# Nanobody design against a bacterial DUF4325 domain-containing protein

Target sequence: MNKKPEIIINIYDYAGSFAENKDVARTIREKYLFPALKEGKHVILDYSKVDSTTQSFTHALISSAIKNFKEDFFNIVSFKSCTETVRDIIGIVTEYMQKHI

Starting nanobody (numbered sequentially, not by an antibody scheme): EVQLVESGGGLVEAGGSLRLSCVASGLTFSSYSMAWFRQVPGQEREFVSHINRDGTFPYYADSVKGRFTISRDNAKNAMYLQMNELKPDDTAVYYCAALRALRPITDSPRSFDFWGQGTQVTVSS

A model of the two together, with the target as the first chain:
Amino acid sequence: MNKKPEIIINIYDYAGSFAENKDVARTIREKYLFPALKEGKHVILDYSKVDSTTQSFTHALISSAIKNFKEDFFNIVSFKSCTETVRDIIGIVTEYMQKHI
Amino acid sequence: EVQLVESGGGLVEAGGSLRLSCVASGLTFSSYSMAWFRQVPGQEREFVSHINRDGTFPYYADSVKGRFTISRDNAKNAMYLQMNELKPDDTAVYYCAALRALRPITDSPRSFDFWGQGTQVTVSS
Repeated sequence: MNKKPEIIINIYDYAGSFAENKDVARTIREKYLFPALKEGKHVILDYSKVDSTTQSFTHALISSAIKNFKEDFFNIVSFKSCTETVRDIIGIVTEYMQKHI
Repeated sequence: EVQLVESGGGLVEAGGSLRLSCVASGLTFSSYSMAWFRQVPGQEREFVSHINRDGTFPYYADSVKGRFTISRDNAKNAMYLQMNELKPDDTAVYYCAALRALRPITDSPRSFDFWGQGTQVTVSS
């Protein structure tokens, strides 16, 4: 078993309880998500204390990663502690990206 | 027809160990991420552990981290949960669950497409 290192990205620490700011999402993507994925790390996107989000935030955060990593994104990125609202939005964005890749 | 069948449950003293198995049929097992959930009567299903398609990314609920180990053997269409240092609070029905490929991996039971019938684990003090 060749377990890869993992990183935990705490969304609340950057975006607060309502994760909507696209510039914050871009910062998380560029400083933490993409570097981790390019290094072959497994990523946990931790949504603890995040009550809701928007499609625009979620798109800014993950859509380019899905485009670049394709099937591997869904094998090495996980979403922890999502509310139903957050999970539904992640689902919408990921389904849209799969239709347009 | 997809079937997930759990086995290995039973009665064990606190501090003991059990190994659960989940054998899958009717699907291309290596295309699914897999999880264990547990349920106490009157409560919602609780996330225990998840493992990605090739077994390289196991992760755990905080309550079981360090005590439980999830694994899978894609050649045998099987997933396992090694449970060590069992506590009375681990008493529950344990369920195996499967998530289709290209779906976001989550710790929510509502994200999973297929479920087993469950196996009872009872930890006595």

Nothing was measured at the bench; all structures and effects on binding were predicted by a model.

1. The first candidate made two CDR2 swaps, D54N and T56G, in the starting nanobody, which served as the reference (the best design so far). D54 had grazed target N75, and T56 had hydrogen-bonded through its backbone to target H42. The pair likely made a much looser binder. N54 still grazed N75, G56 had no steady contact, and binder R53 lost its hold on N75. Glycine may have made the loop too flexible, though neither swap was tried alone.

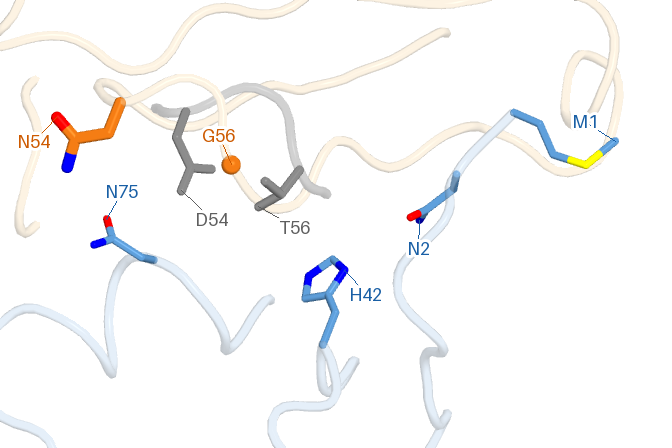
T56G and D54N near target H42 and N75, with old side chains in gray, new ones in orange and target residues in blue. In every panel, a dashed line is a polar contact in that particular model; some don't hold up in repeat predictions, and the text doesn't count them.

2. F57L in CDR2 came with S108T in CDR3. F57 had packed against target H42, I44 and I76, while S108 had hydrogen-bonded to target R87. Our model suggested that the swaps greatly hindered recognition of the target. L57 reached target K4 but lost I44, and T108 touched R87 without the hydrogen bond. Either the smaller hydrophobic side chain or the missing bond could have been responsible.

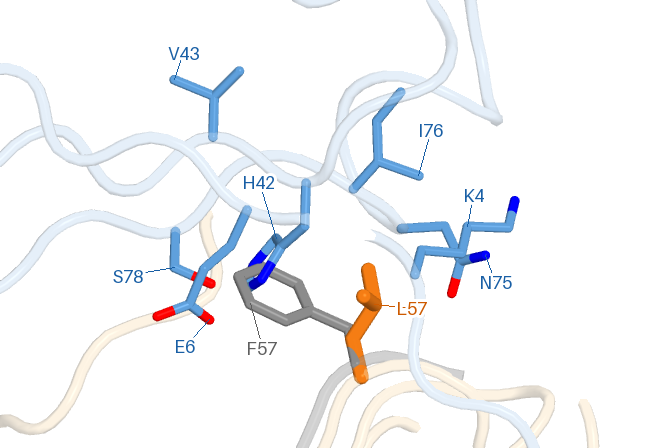
F57L beside target K4, H42 and I76.

3. R110V replaced a CDR3 arginine that had formed a salt bridge with target E84. In its presence, predicted binding appeared enhanced, and this candidate became the reference. V110 packed against target R87, and binder T56 gained contacts with target N2 and K4. Removing a positive charge near R87 may have offset the lost salt bridge.

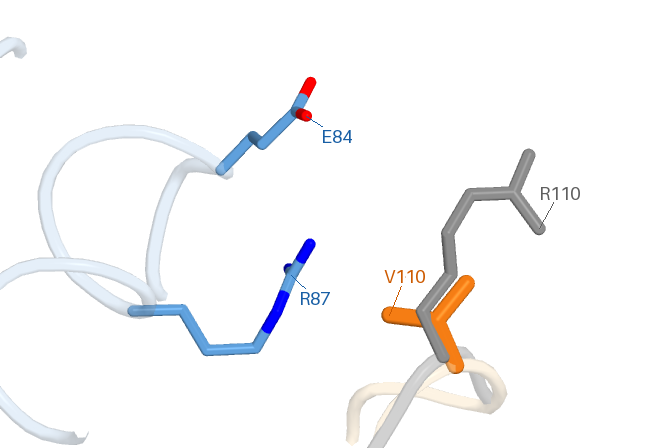
R110V with target E84 and R87.

4. L102G and V110R both changed CDR3. L102 had packed against target E71 and F74, with a backbone hydrogen bond to Q98, and V110 had rested on target R87. According to the structural model, the pair left binding about the same, so the reference stayed. G102 only brushed its former partners, while R110 recovered the E84 salt bridge close to the like charge of R87. A new salt bridge from binder R53 to target E71 may have compensated for the lost packing.

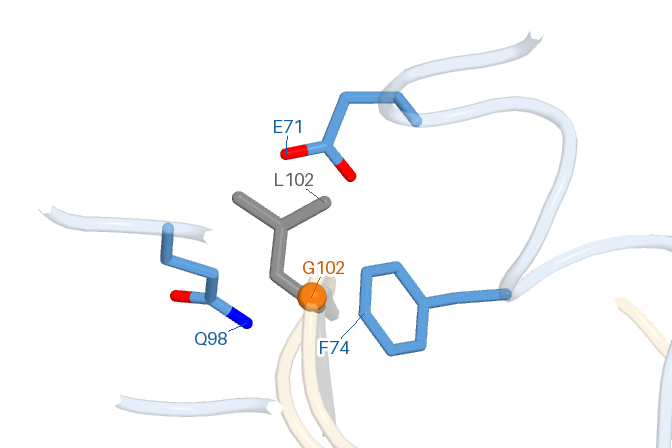
L102G with target E71, F74 and Q98.

5. I105L altered a CDR3 residue that had packed against target F74, N75 and S78 and shared a backbone hydrogen bond with F79. The swap likely made the binder neither tighter nor looser, and it was not kept. L105 traded F74 for target V77 and preserved the bond to F79. That main-chain pairing with a target strand probably mattered more than the choice between two similar hydrophobic side chains.

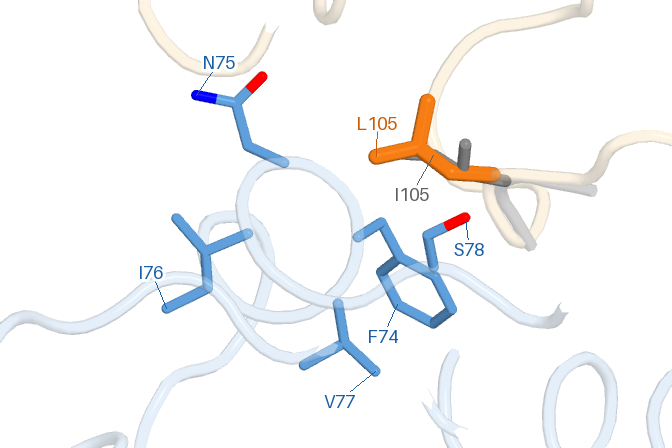
I105L with target F74, N75, V77 and S78.

6. T56N was combined with the CDR3 swap D107Y. T56 had contacted target N2, K4 and H42, while D107 had packed against target K80 and hydrogen-bonded to the backbone of S81. Our model suggested that the pair enhanced recognition, and both swaps entered the reference. N56 kept only a contact with K4, whereas Y107 packed against target S78 and K80 and hydrogen-bonded to S78. Tyrosine's broad ring and hydroxyl plausibly suited this strand surface, but its contribution was not isolated.

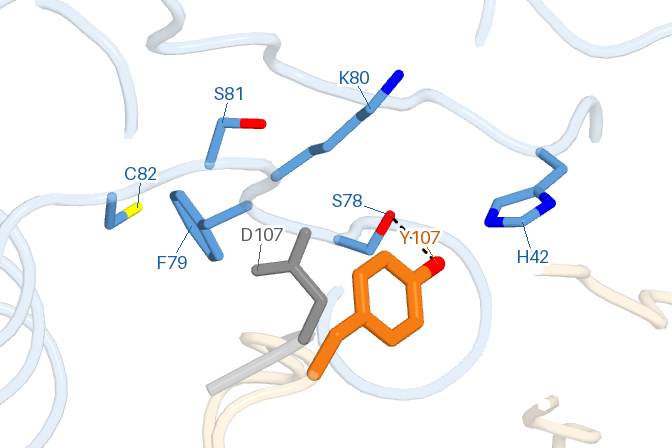
D107Y with target S78, K80 and S81.

7. I105L was paired with T106I, its CDR3 neighbor. In the reference, I105 had contacted target S78 and F79, and T106 had packed against target R87. With both swaps present, computed binding appeared diminished. L105 kept the same contacts, and I106 touched target F79, C82 and I90 as well as R87. The contacts did not explain the decline, although the earlier neutral result for I105L cast suspicion on T106I.

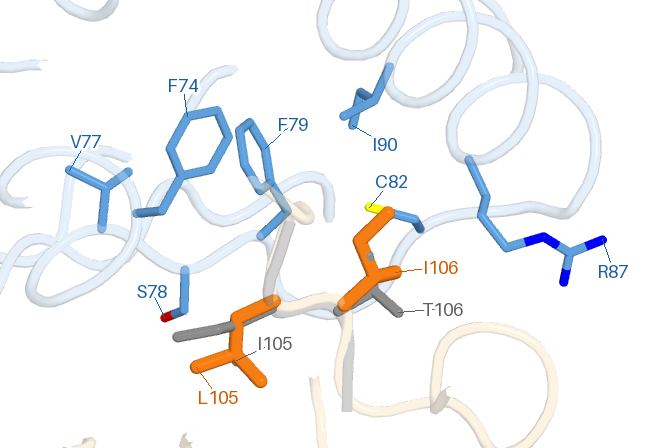
I105L and T106I with target S78, F79, C82, R87 and I90.

8. The next swaps were F57I and S108G. F57 had lain against target K4, K41, H42 and I76, and S108 against target R87. According to the structural model, they sharply decreased binding. No reliable complex emerged, so new contacts could not be read. As in candidate 2, the aromatic ring and the serine were lost together, leaving their separate importance unresolved.

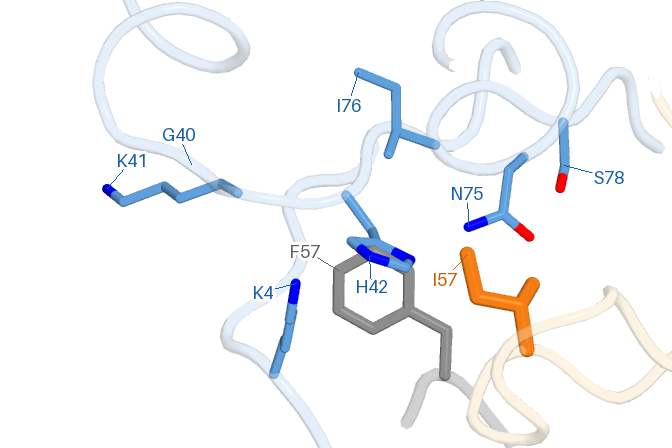
F57I near target K4, K41, H42 and I76.

9. D54L accompanied V110R. D54 had by now formed a hydrogen bond with target N75, and V110 had packed against target R87. The pair likely made a far looser binder than the reference. R110 regained the E84 salt bridge, but L54 made no lasting contact, and binder N52 and R53 each lost a hydrogen bond to N75. Leucine probably disrupted this polar cluster, given that V110R had been tolerated in candidate 4.

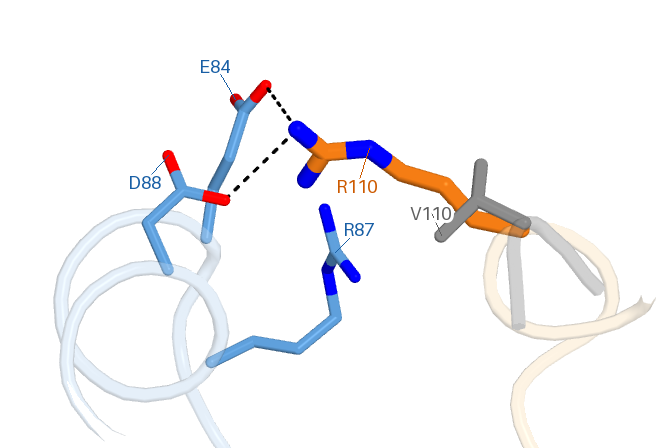
V110R with target E84, R87 and D88.

10. P104I and I105T changed adjacent CDR3 residues. P104 had packed against target F79, I90 and T94, and I105 had contacted target S78 and F79. Our model suggested that the swaps severely hindered recognition, and it could not place the binder with confidence. Losing proline's rigidity, or making position 105 more polar, may have unsettled the loop at this largely hydrophobic patch.

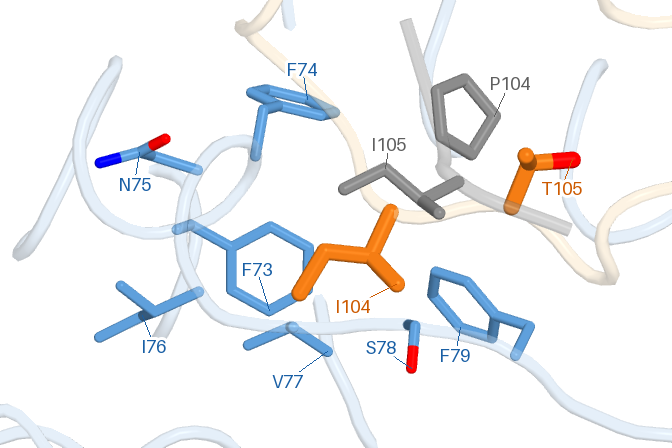
I105T and P104I, laid onto the reference pose, near target F74, S78 and F79.

11. N56Q was tried with Y107I. N56 had touched target K4, while Y107 had contacted target S78 and K80. In their presence, predicted binding appeared greatly diminished. The model found no dependable pose. Isoleucine could not supply tyrosine's hydrogen bond to S78, a possible cause, though the longer glutamine may also have contributed.

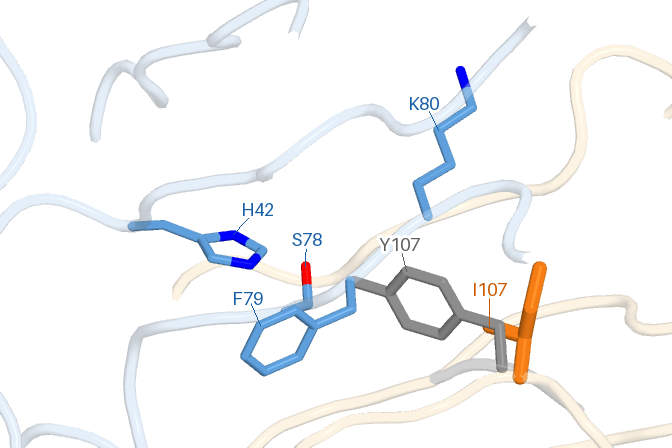
Y107I, laid onto the reference pose, with target S78 and K80.

12. N52L in CDR2 came with V110D. N52 had hydrogen-bonded to both the backbone and side chain of target N75, and V110 had touched target R87. According to the structural model, the pair decreased binding steeply. No convincing complex formed. Leucine's side chain could make neither hydrogen bond, and aspartate may have been repelled by target E84, so either swap could have been costly.

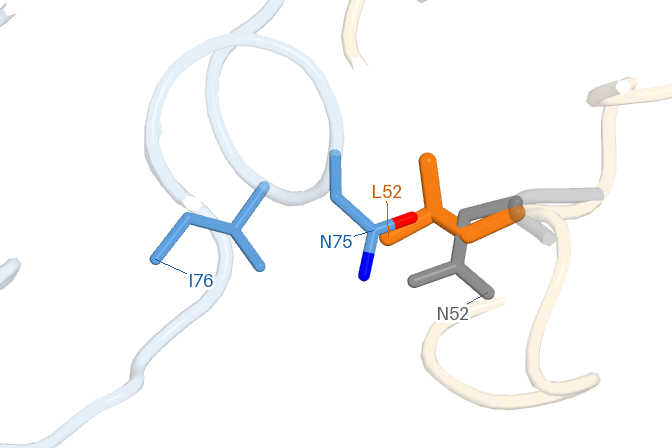
N52L, laid onto the reference pose, beside target N75 and I76.

13. L102F was combined with I105T. L102 had contacted target E71, F74 and Q98, and I105 had met target S78 and F79. Together they likely made a much looser binder. Its placement on the target was uncertain. I105T, shared with candidate 10, was a plausible cause, but crowding by the rigid phenylalanine ring could not be excluded.

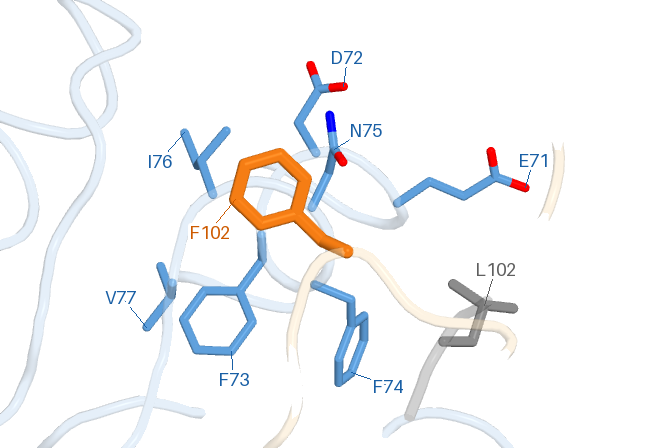
L102F, laid onto the reference pose, near target E71 and F74.

14. D54G and I105L removed the aspartate bonded to target N75 and the isoleucine packed against target S78. Our model suggested that the pair hindered recognition. L105 preserved the existing contacts, but G54 only skimmed N75, and binder N52 lost its bond to that residue's backbone. A weakened polar cluster was the likelier explanation.

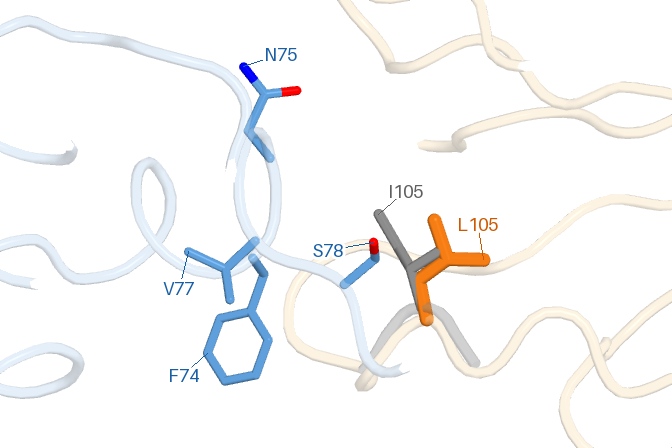
I105L with target F74, N75, V77 and S78.

15. I105P was made alone, at the residue that had packed against target S78 and paired its backbone with F79. With this swap, computed binding appeared strongly diminished. The model gave no trustworthy pose. Proline lacks a backbone NH and restricts the main chain, so it probably prevented pairing with the target strand.

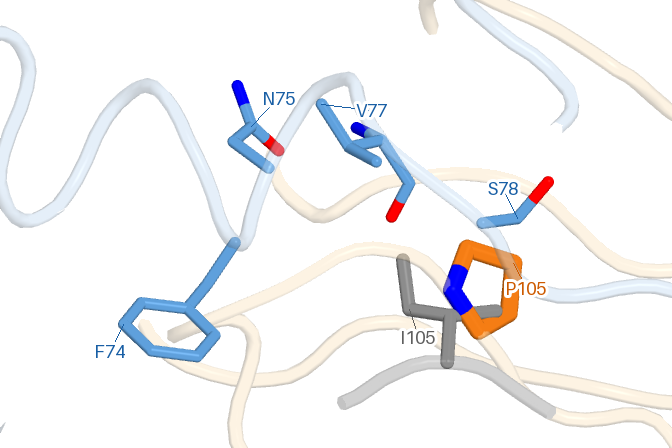
I105P, laid onto the reference pose, near target V77 and S78.

16. L102R and V110R put two arginines into CDR3. L102 had contacted target E71, F74 and Q98, and V110 had packed against target R87. According to the structural model, the pair increased binding, and the candidate became the reference. R102 kept leucine's contacts and added packing and another hydrogen bond with Q98, while R110 restored the E84 salt bridge. Arginine's long stem and polar tip seemed to suit the mixed surface facing position 102, though that swap was never tried alone.

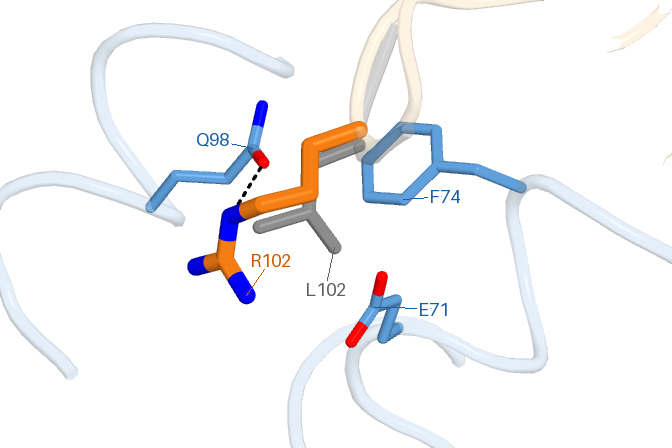
L102R with target E71, F74 and Q98.

17. Y107V replaced the tyrosine that had hydrogen-bonded to target S78 and packed against S78 and K80. It likely made the binder far looser than the reference. No well-defined complex was predicted. Since aspartate had been workable here, while valine and the isoleucine of candidate 11 gave no clear pose, the position probably needed hydrogen bonding or disfavored branching next to the backbone.

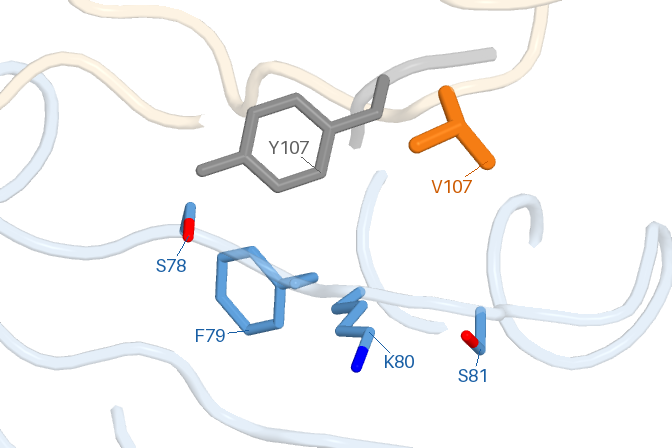
Y107V, laid onto the reference pose, with target S78 and K80.

18. T106N changed the threonine that had packed against target R87. Our model suggested that it greatly hindered recognition. N106 made only glancing contact with target F79, C82 and R87, the pose shifted, and binder N56 and F57 lost contacts with target H42 and S78, respectively. Threonine's compact shape may have helped seat the loop, since the larger isoleucine had also accompanied a decline.

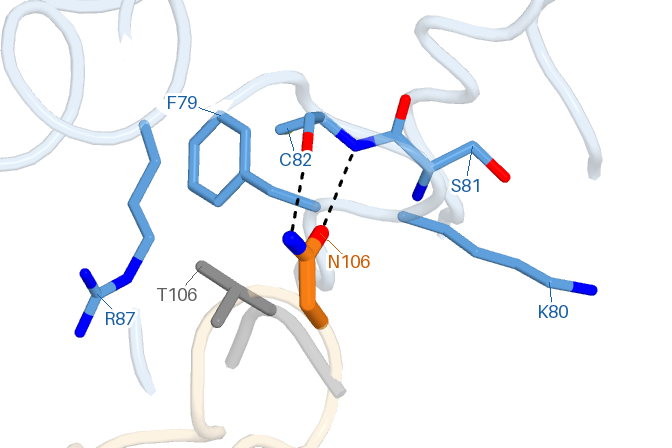
T106N with target F79, C82 and R87.

Candidate 16 was the best overall, with a confidently modelled interface and far better predicted binding than the start. It carried T56N, L102R and D107Y, with position 110 back at arginine.

Final nanobody: EVQLVESGGGLVEAGGSLRLSCVASGLTFSSYSMAWFRQVPGQEREFVSHINRDGNFPYYADSVKGRFTISRDNAKNAMYLQMNELKPDDTAVYYCAALRARRPITYSPRSFDFWGQGTQVTVSS

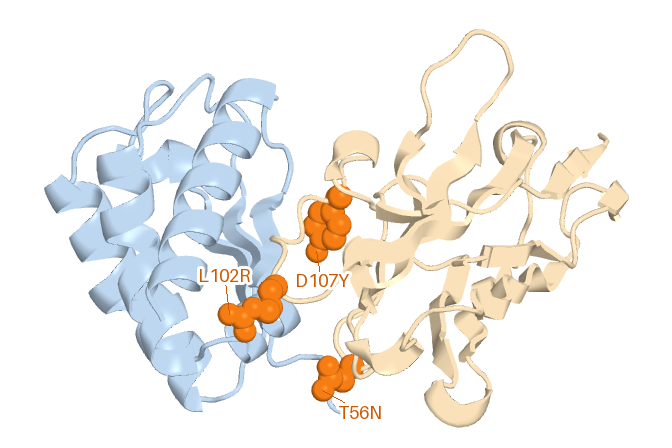
The final complex, with the target in pale blue, the binder in pale orange and side chains that differ from the start as orange spheres.

In CDR2, the predictions favored polar N52, R53 and D54 around target N75, and aromatic F57 against target H42, I44 and I76. In CDR3, they favored P104 on target F79, I90 and T94, isoleucine or leucine at 105 with its backbone paired to F79, and small T106 and S108 against target R87. The preferred design also set a tyrosine at 107 across target S78 and K80, and an arginine at 102 along target E71, F74 and Q98. Position 110 accepted valine or arginine, depending on context.

The clearest swaps to avoid, each predicted to be costly alone, were I105P, T106N and Y107V. Evidence from paired swaps also argued against leucine at 52 or 54, glycine at 54 or 56, aliphatic replacements for F57, and threonine at 105.